# Side-chain changes in a nanobody against an Asp23/Gls24 family protein

The target is an Asp23/Gls24 family envelope stress response protein, or possibly one domain of it, from a Candidatus Acetothermia bacterium.

Target sequence: MAEARVEVQLPFGRLVLRPEVLAAIVGKTVDQIEGVKLWHPKGFMGVLGGESGVELDFPEPGVISVNVKIAVMYGYPVHEVAQGVQQAVREALEGFAGVRAKEVNVYVQEVFLPELELEGGEDAAE

Starting nanobody sequence: QVQLVETGGGLVQAGGSLRLSCAASGNISSFFMVGWYRQAPGKQRELVAAIFGTGNIKYADSVQGRFTISRDNAKNAVYLQMNSLTPEDTAVYFCNALKRKPGSKFKFYRYWGQGTQVTVSS

Here is the predicted structure of the unmutated complex.
Amino acid sequence: MAEARVEVQLPFGRLVLRPEVLAAIVGKTVDQIEGVKLWHPKGFMGVLGGESGVELDFPEPGVISVNVKIAVMYGYPVHEVAQGVQQAVREALEGFAGVRAKEVNVYVQEVFLPELELEGGEDAAE
Amino acid sequence: QVQLVETGGGLVQAGGSLRLSCAASGNISSFFMVGWYRQAPGKQRELVAAIFGTGNIKYADSVQGRFTISRDNAKNAVYLQMNSLTPEDTAVYFCNALKRKPGSKFKFYRYWGQGTQVTVSS
């Protein structure tokens, strides 16, 4: 992968964006969507804080292509959720970073269950 | 804190119908999931039917086409219409709900009712 950076012209200079910033925008965008989380490879890769669930490509200056891997919580309609992720990621990259999103590909890697907790109080059953 | 109370269980002949009701003490429209589980003697508790806050509905394969889950937000209740009953449907039926833990994206509280007996005689 090239040492790509995105440059956007400003009135009095330029804005230079590192790939890590763009990946962080994608990750935070996914975090805001109900029923979805960014997928991470099992094991030590998560410790590195990597965006292994986000892959970026820079086909042209100011243009970005995104592959985003997600997990969807059981009970959510996967197809509709994936469309929502695609739209939100595209809007975030174009709105916050000023880049043109050529494509946003969404990969559903797994379906996961809700985490269950006991509420304080007598009436909760296991 | 949520309390769930089942009613409508009883004895019914094979081929018959029965309607279970689950009254909730909380606002049922705010639940992530509400539904029915059942437990036959000597068996593990299994999902029968669930309705999610998204409107999505899930049935166990063994009841698909015979059972219908529904909810009435005005009466704060969930129903299970059970048709074409067989002795294999004999079990204690439990109402169940998942409510999102405040401030959490993925954590939920689970609540159970006390159960209502359904017995299908041959």
């Amino acid at each position: 992968m090239a040492e790509a950076r995105v440059e956007v012209q400003l009135p009095f200079g330029r804005l230079v964006l590192r790939p890590e910033v763009l990946a962080a925008i994608v990750g935070k965008t996914v975090d805001q969507i109900e029923g979805v989380k960014l997928w991470h490879p099992k094991g030590f890769m998560g410790v590195l804080g990597g965006e292994s669930g986000v892959e970026l490509d820079f086909p042209e200056p100011g243009v970005i292509s995104v592959n985003v891997k997600i997990a969807v919580m059981y009970g959510y309609p996967v197809h509709e959720v994936a469309q929502g992720v695609q739209q939100a990621v595209r809007e975030a990259l174009e709105g916050f970073a000023g880049v043109r999103a050529k494509e946003v590909n969404v990969y559903v890697q797994e379906v996961f269950l809700p985490e269950l907790e006991l509420e304080g109080g007598e009436d909760a059953a296991e | 804190q949520v309390q769930l109370v089942e009613t409508g269980g009883g004895l019914v002949q094979a081929g018959g119908s029965l309607r279970l009701s689950c009254a909730a003490s909380g606002n049922i429209s705010s639940f992530f999931m509400v539904g029915w589980y059942r437990q036959a003697p000597g068996k593990q508790r299994e999902l029968v039917a669930a309705i999610f806050g998204t409107g999505n509905i899930k049935y166990a394969d063994s009841v698909q086409g015979r059972f219908t889950i529904s909810r009435d937000n005005a009466k704060n209740a969930v129903y299970l219409q059970m048709n074409s009953l067989t002795p294999e449907d004999t079990a204690v039926y439990f109402c169940n709900a998942l409510k999102r833990k405040p401030g959490s994206k993925f954590k939920f509280y689970r609540y159970w009712g006390q159960g209502t007996q359904v017995t299908v005689s041959s």

The site spans three target segments: Val30 to Lys37, where a helix leads into a strand; Met73 to Pro77, mostly a loop; and Phe112 to Glu119, a glutamate-rich stretch of strand and loop. Numbering is sequential along each chain and follows no antibody scheme. All structures and binding effects here are computed rather than measured. Each variant is made from the working design, the best one so far, and compared with it.

## 1. Arg100Lys/Phe106Ile/Tyr111Asn

With Arg100Lys/Phe106Ile/Tyr111Asn in CDR3, the nanobody is predicted to bind worse. Beforehand, Arg100 bonds to target Glu34 and Tyr76, Phe106 rests against target Val36, Lys37 and Phe112, and Tyr111 hydrogen-bonds to target Glu119. Removing the aromatic rings may cost packing, but the variant has no reliable placement, and no single change can be blamed.

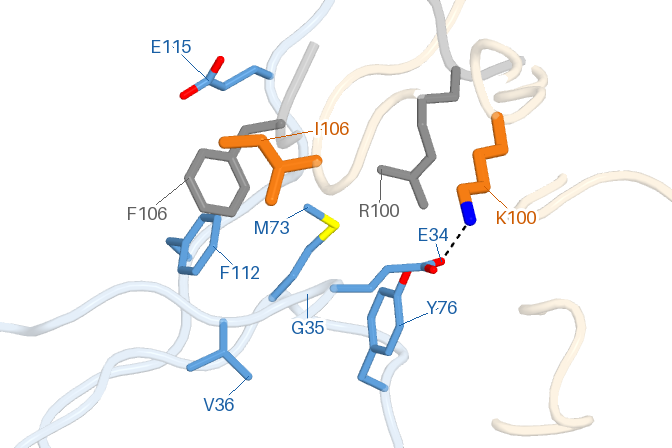
Phe106Ile and Arg100Lys, with old side chains in gray and new ones in orange, near target Glu34, Val36, Tyr76 and Phe112 in blue. Here and below, any dashes link polar atoms that lie close in one sampled model; only those that persist from model to model count as bonds in the text.

## 2. Arg100Asn/Tyr109Trp/Tyr111Phe

Per the model, Arg100Asn/Tyr109Trp/Tyr111Phe probably impairs recognition of the target. These CDR3 changes remove the charge facing target Glu34, enlarge the ring lying along target Glu117 to Glu119, and delete a hydroxyl near Glu119. Any of these could contribute, and the new contacts are uncertain.

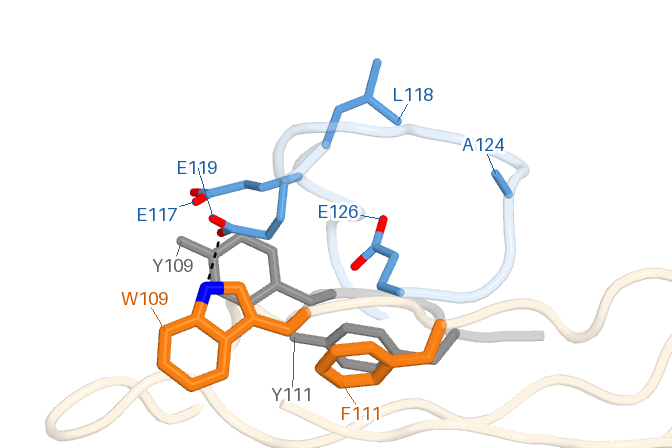
Tyr109Trp and Tyr111Phe near target Glu117, Leu118 and Glu119.

## 3. Lys105Ser

The binder with Lys105Ser is predicted to underperform the working design. In CDR3, Lys105 hydrogen-bonds to the backbone of target Val30, Asp31, Ile33 and Val36. The variant's position is unresolved, but serine is probably too short to replace an amine reaching the exposed carbonyls at the helix end.

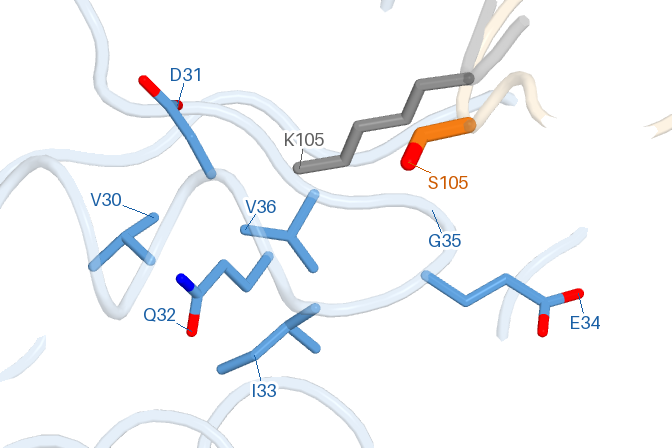
Lys105Ser beside target Val30 to Val36.

## 4. Lys58Arg

With Lys58Arg in place, the nanobody is expected to bind about as well as before. Either long, positive side chain at this CDR2 position only grazes target Tyr74. The change is not kept.

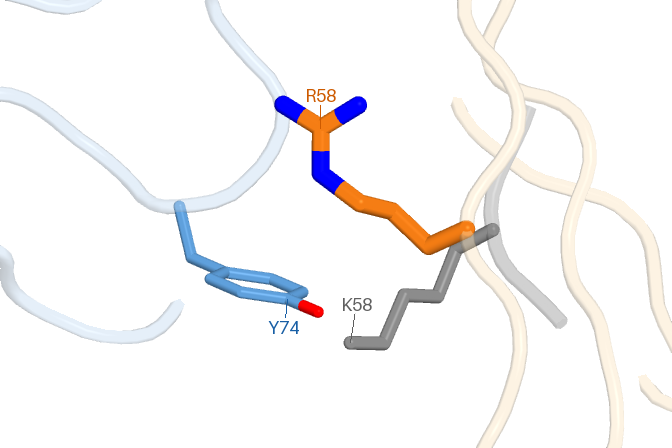
Lys58Arg beside target Tyr74.

## 5. Thr54Ser/Lys58Ile/Lys105Ser/Arg110Thr

As modelled, Thr54Ser/Lys58Ile/Lys105Ser/Arg110Thr probably impairs recognition. Originally, Thr54 in CDR2 meets target Gly75 and Tyr76, Lys58 skims target Tyr74, and Arg110 in CDR3 leans on target Leu116. No dependable complex emerges for the variant. Lys105Ser is unfavorable alone and may explain the loss, leaving the other effects unknown.

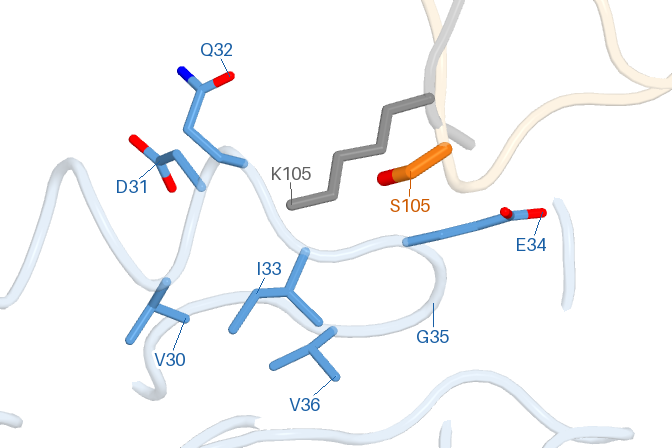
Lys105Ser near target Val30 to Val36, with the variant overlaid on the working design's pose.

## 6. Arg110Gln

The binder with Arg110Gln is predicted to outbind the working design and replaces it. Gln110 keeps the packing against target Leu116 and adds a backbone-to-backbone hydrogen bond with target Glu117. The smaller side chain may let CDR3 pair further along the target strand, and a positive charge here seems unnecessary despite the acidic surroundings.

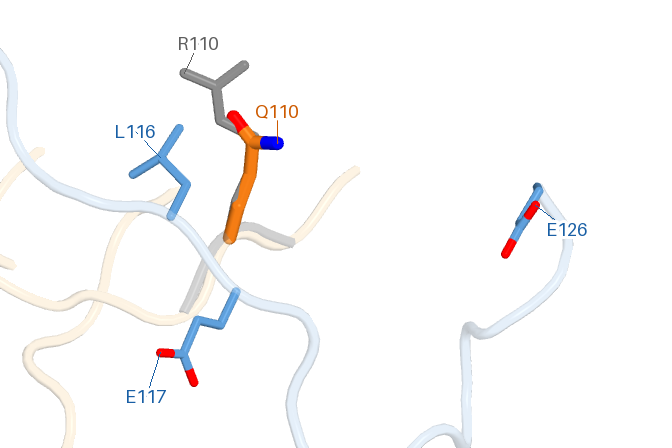
Arg110Gln near target Leu116 and Glu117.

## 7. Phe52Tyr/Lys58Trp/Lys107Asn/Phe108Lys

With Phe52Tyr/Lys58Trp/Lys107Asn/Phe108Lys in place, predicted binding is far worse. In the working design, Phe52 lies against target Tyr74 and Gly75, with Lys58 nearby. Lys107 forms a salt bridge with target Glu117, and Phe108 covers target Met73 and Pro114. Added bulk in CDR2, or the lost salt bridge and ring in CDR3, could be responsible, but the variant cannot be placed reliably.

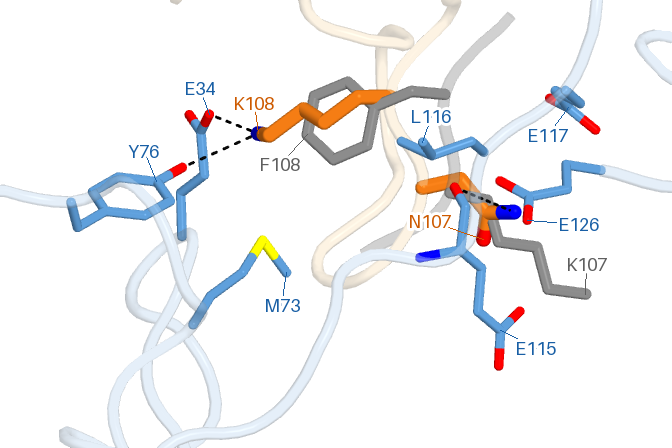
Phe108Lys and Lys107Asn near target Met73, Glu115 and Glu117.

## 8. Asn56Tyr

Per the model, Asn56Tyr probably enhances recognition, and it is carried forward. In CDR2, Asn56 touches target Pro77, whereas Tyr56 packs against target Tyr74 and hydrogen-bonds to it. The larger aromatic side chain plausibly covers this loop more fully.

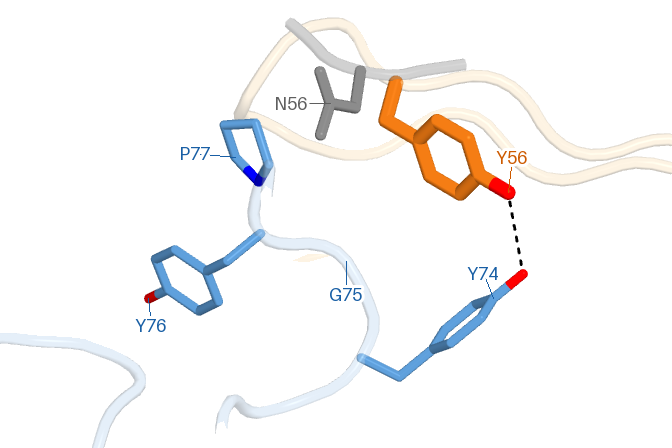
Asn56Tyr beside target Tyr74 to Pro77.

## 9. Lys58Asp/Arg100Lys/Ser104Thr/Phe108Tyr

The binder with Lys58Asp/Arg100Lys/Ser104Thr/Phe108Tyr is computed to outbind the working design, and all four changes are kept. Asp58 turns a glancing contact with target Tyr74 into packing and a hydrogen bond. Binder Tyr56 loses its own hydrogen bond to Tyr74 but gains contact with target Gly75.

In CDR3, Lys100 retains the salt bridge to target Glu34 but loses the bond to target Tyr76. Tyr108 preserves the phenylalanine's contacts, position 104 still has no stable partner, and Phe106 gains packing against target Gly35 and Met73. Asp58 is a plausible contributor, although its effect is not isolated.

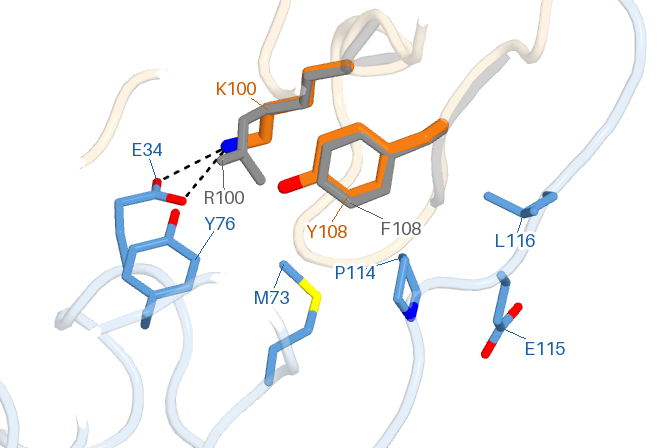
Phe108Tyr and Arg100Lys near target Glu34, Met73, Tyr76 and Pro114.

## 10. Ser30Asp

With Ser30Asp in place, predicted binding is about the same, and the change is dropped. Neither residue at this CDR1 position engages the target steadily. Elsewhere, binder Thr54 gains contact with target Pro77, without evident benefit.

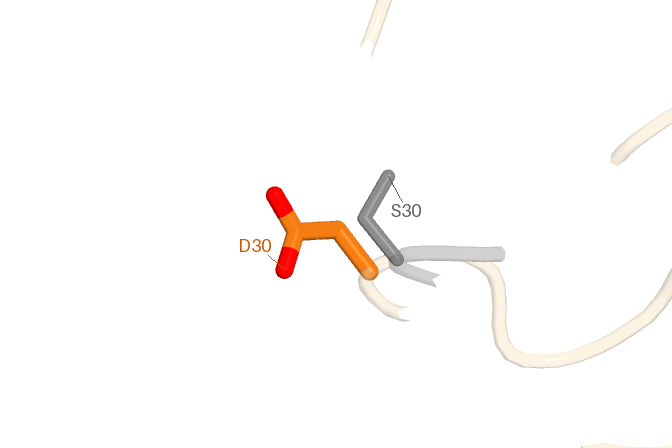
Ser30Asp, with no target residue close enough to draw.

## 11. Tyr111Ala

As modelled, Tyr111Ala probably impairs recognition. Tyr111 packs against target Glu119 and hydrogen-bonds to it, while alanine makes no lasting contact. The ring, its hydroxyl or both appear to secure this end of CDR3, and the tyrosine stays.

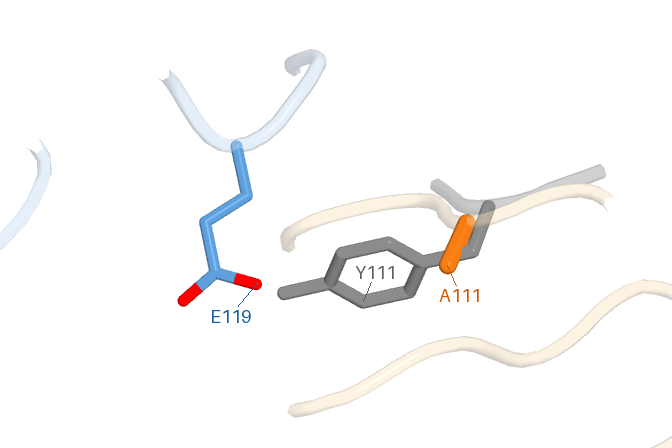
Tyr111Ala beside target Glu119.

## 12. Lys107Arg

The binder with Lys107Arg is predicted to roughly match the working design. Both residues lie against target Glu115, and arginine adds a salt bridge to it. The cost of removing water from the charges may offset that gain. Lys107 is retained.

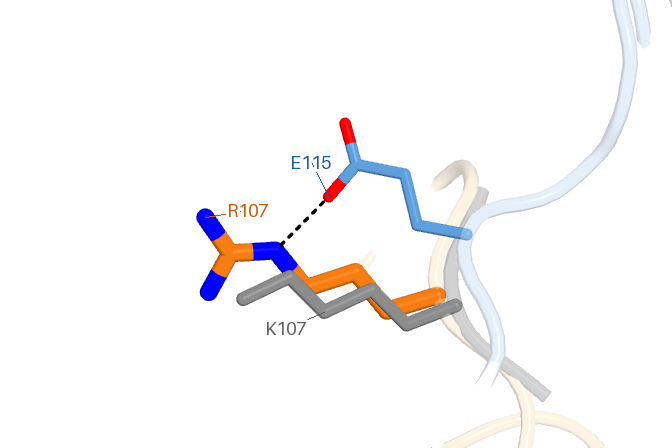
Lys107Arg beside target Glu115.

## 13. Phe31Leu/Met33Glu/Gly53Ser

With Phe31Leu/Met33Glu/Gly53Ser in place, the nanobody is predicted to bind better and becomes the working design. None of these CDR1 and CDR2 positions touches the target steadily, before or after. Binder Gln1 gains a backbone hydrogen bond to target Glu119, while binder Lys101 and Gln110 lose packing against target Glu117 and Leu116, respectively. These contacts do not explain the improvement.

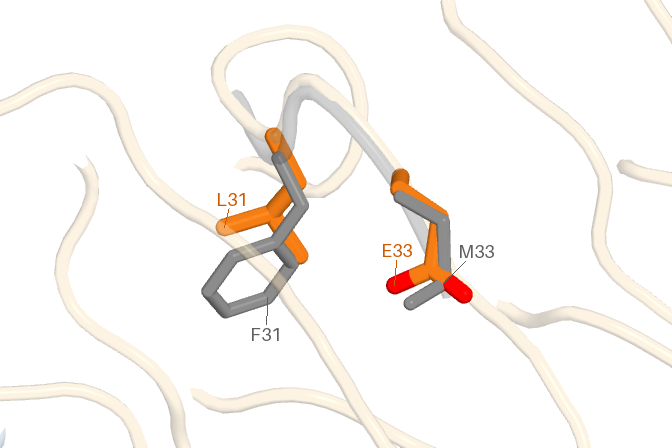
Phe31Leu and Met33Glu, with no target residue near enough to show.

## 14. Tyr108Arg

Per the model, Tyr108Arg probably leaves recognition intact, and it is not adopted. Arginine gives up packing against target Met73 but forms a salt bridge with target Glu34 and a hydrogen bond to target Tyr76. Contact with target Pro114 and backbone pairing with target Glu115 and Glu117 persist, and binder Lys107 gains a salt bridge to Glu117. The polar gains may balance the lost packing.

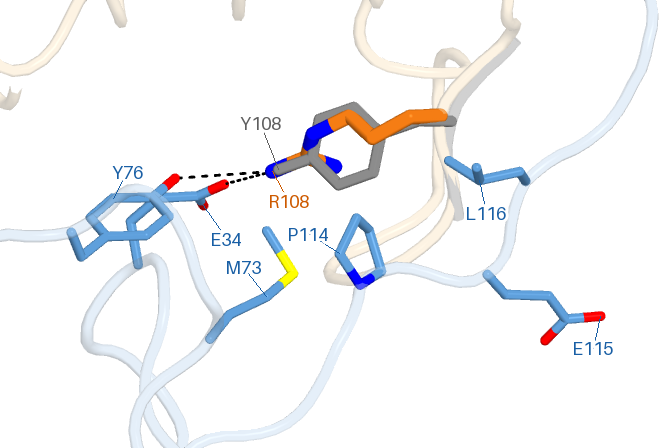
Tyr108Arg near target Glu34, Met73, Tyr76 and Pro114.

## 15. Thr54Ser/Lys100Pro/Lys105Ser/Tyr108Phe

The binder with Thr54Ser/Lys100Pro/Lys105Ser/Tyr108Phe is predicted to fall far below the working design. Ser54 keeps the hydrogen bond to target Gly75 but loses packing against target Tyr76 and Pro77. Pro100 forfeits the salt bridge to target Glu34. Ser105 only brushes target Gly35 and Met73, where lysine bonds to the backbone around the helix end. Phe108 keeps the tyrosine's contacts, so the other three changes are likelier causes, in unknown proportions.

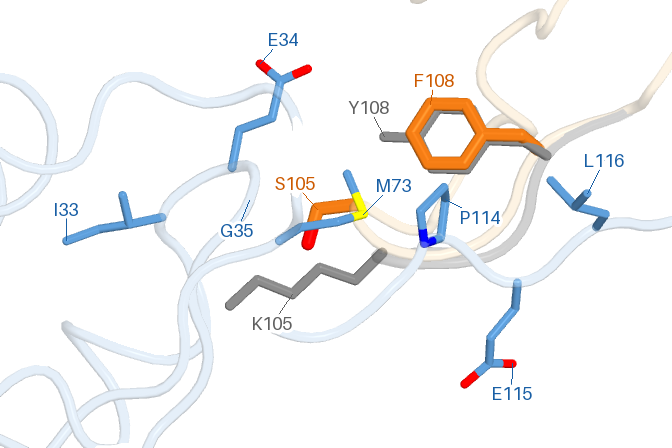
Tyr108Phe and Lys105Ser near target Ile33, Gly35, Met73 and Pro114.

## 16. Thr54Leu/Tyr56Lys/Lys105Leu/Tyr109Val

With Thr54Leu/Tyr56Lys/Lys105Leu/Tyr109Val in place, the nanobody is expected to bind far worse. Beforehand, Thr54 and Tyr56 cover target Tyr74 to Pro77, and Tyr109 lies along target Glu117 and Glu119. Leucine cannot supply the side-chain hydrogen bonds of Thr54 or Lys105, and both tyrosine rings are lost. These losses may compound, although the variant's bound geometry is uncertain.

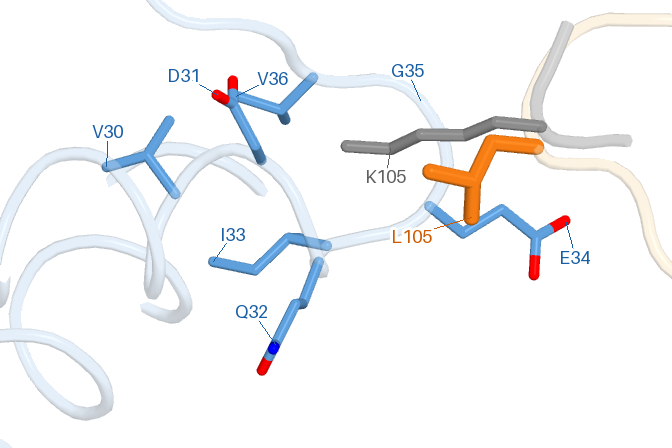
Lys105Leu beside target Val30 to Val36.

## The best design

Variant 13 is the best overall, carrying Phe31Leu/Met33Glu/Gly53Ser/Asn56Tyr/Lys58Asp/Arg100Lys/Ser104Thr/Phe108Tyr/Arg110Gln. It is predicted to bind far better than the starting nanobody, with moderate confidence in the modelled interface.

Final sequence: QVQLVETGGGLVQAGGSLRLSCAASGNISSLFEVGWYRQAPGKQRELVAAIFSTGYIDYADSVQGRFTISRDNAKNAVYLQMNSLTPEDTAVYFCNALKKKPGTKFKYYQYWGQGTQVTVSS

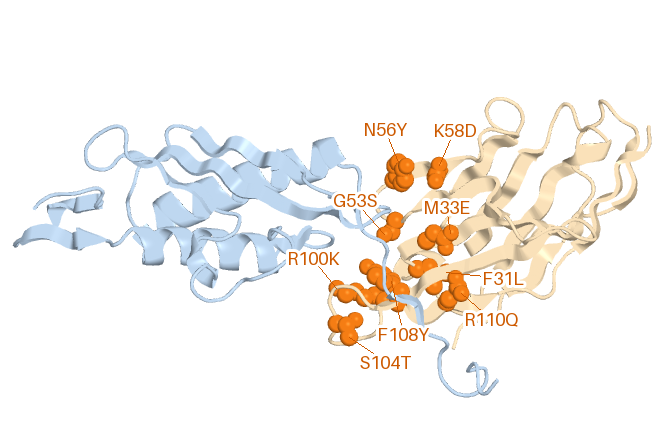
The final complex, with the target pale blue, the binder pale orange and side chains that differ from the start as orange spheres.

## What the target wants from a binder

The predictions favor a CDR3 that pairs its backbone with target Glu115 and Glu117 through binder Phe106, Tyr108 and Gln110, with glutamine preferred to arginine at 110. Phe106 supplies broad aromatic packing, and binder Tyr109 and Tyr111 lie against target Glu119. Binder position 108 accommodates phenylalanine, tyrosine or arginine, each preserving the backbone pairing.

Positive charge is favored where it has a specific partner, most clearly binder Lys105 at the target's helix end. Lysine or arginine at binder position 100 pairs with target Glu34, and binder Lys101 with target Glu117. Against the target's Tyr74 to Pro77 loop, the favored CDR2 combines rings at Phe52 and Tyr56 with short hydrogen-bonding side chains at Thr54 and Asp58. Of these four, only Tyr56 has an isolated benefit.

The predictions argue against replacing binder Lys105, since every variant lacking it fares worse, and against trimming binder Tyr111 to alanine. They also caution against stripping several contacting rings or charges at once. Arginine at binder position 58 or 107 and aspartate at binder position 30 offer no clear predicted gain.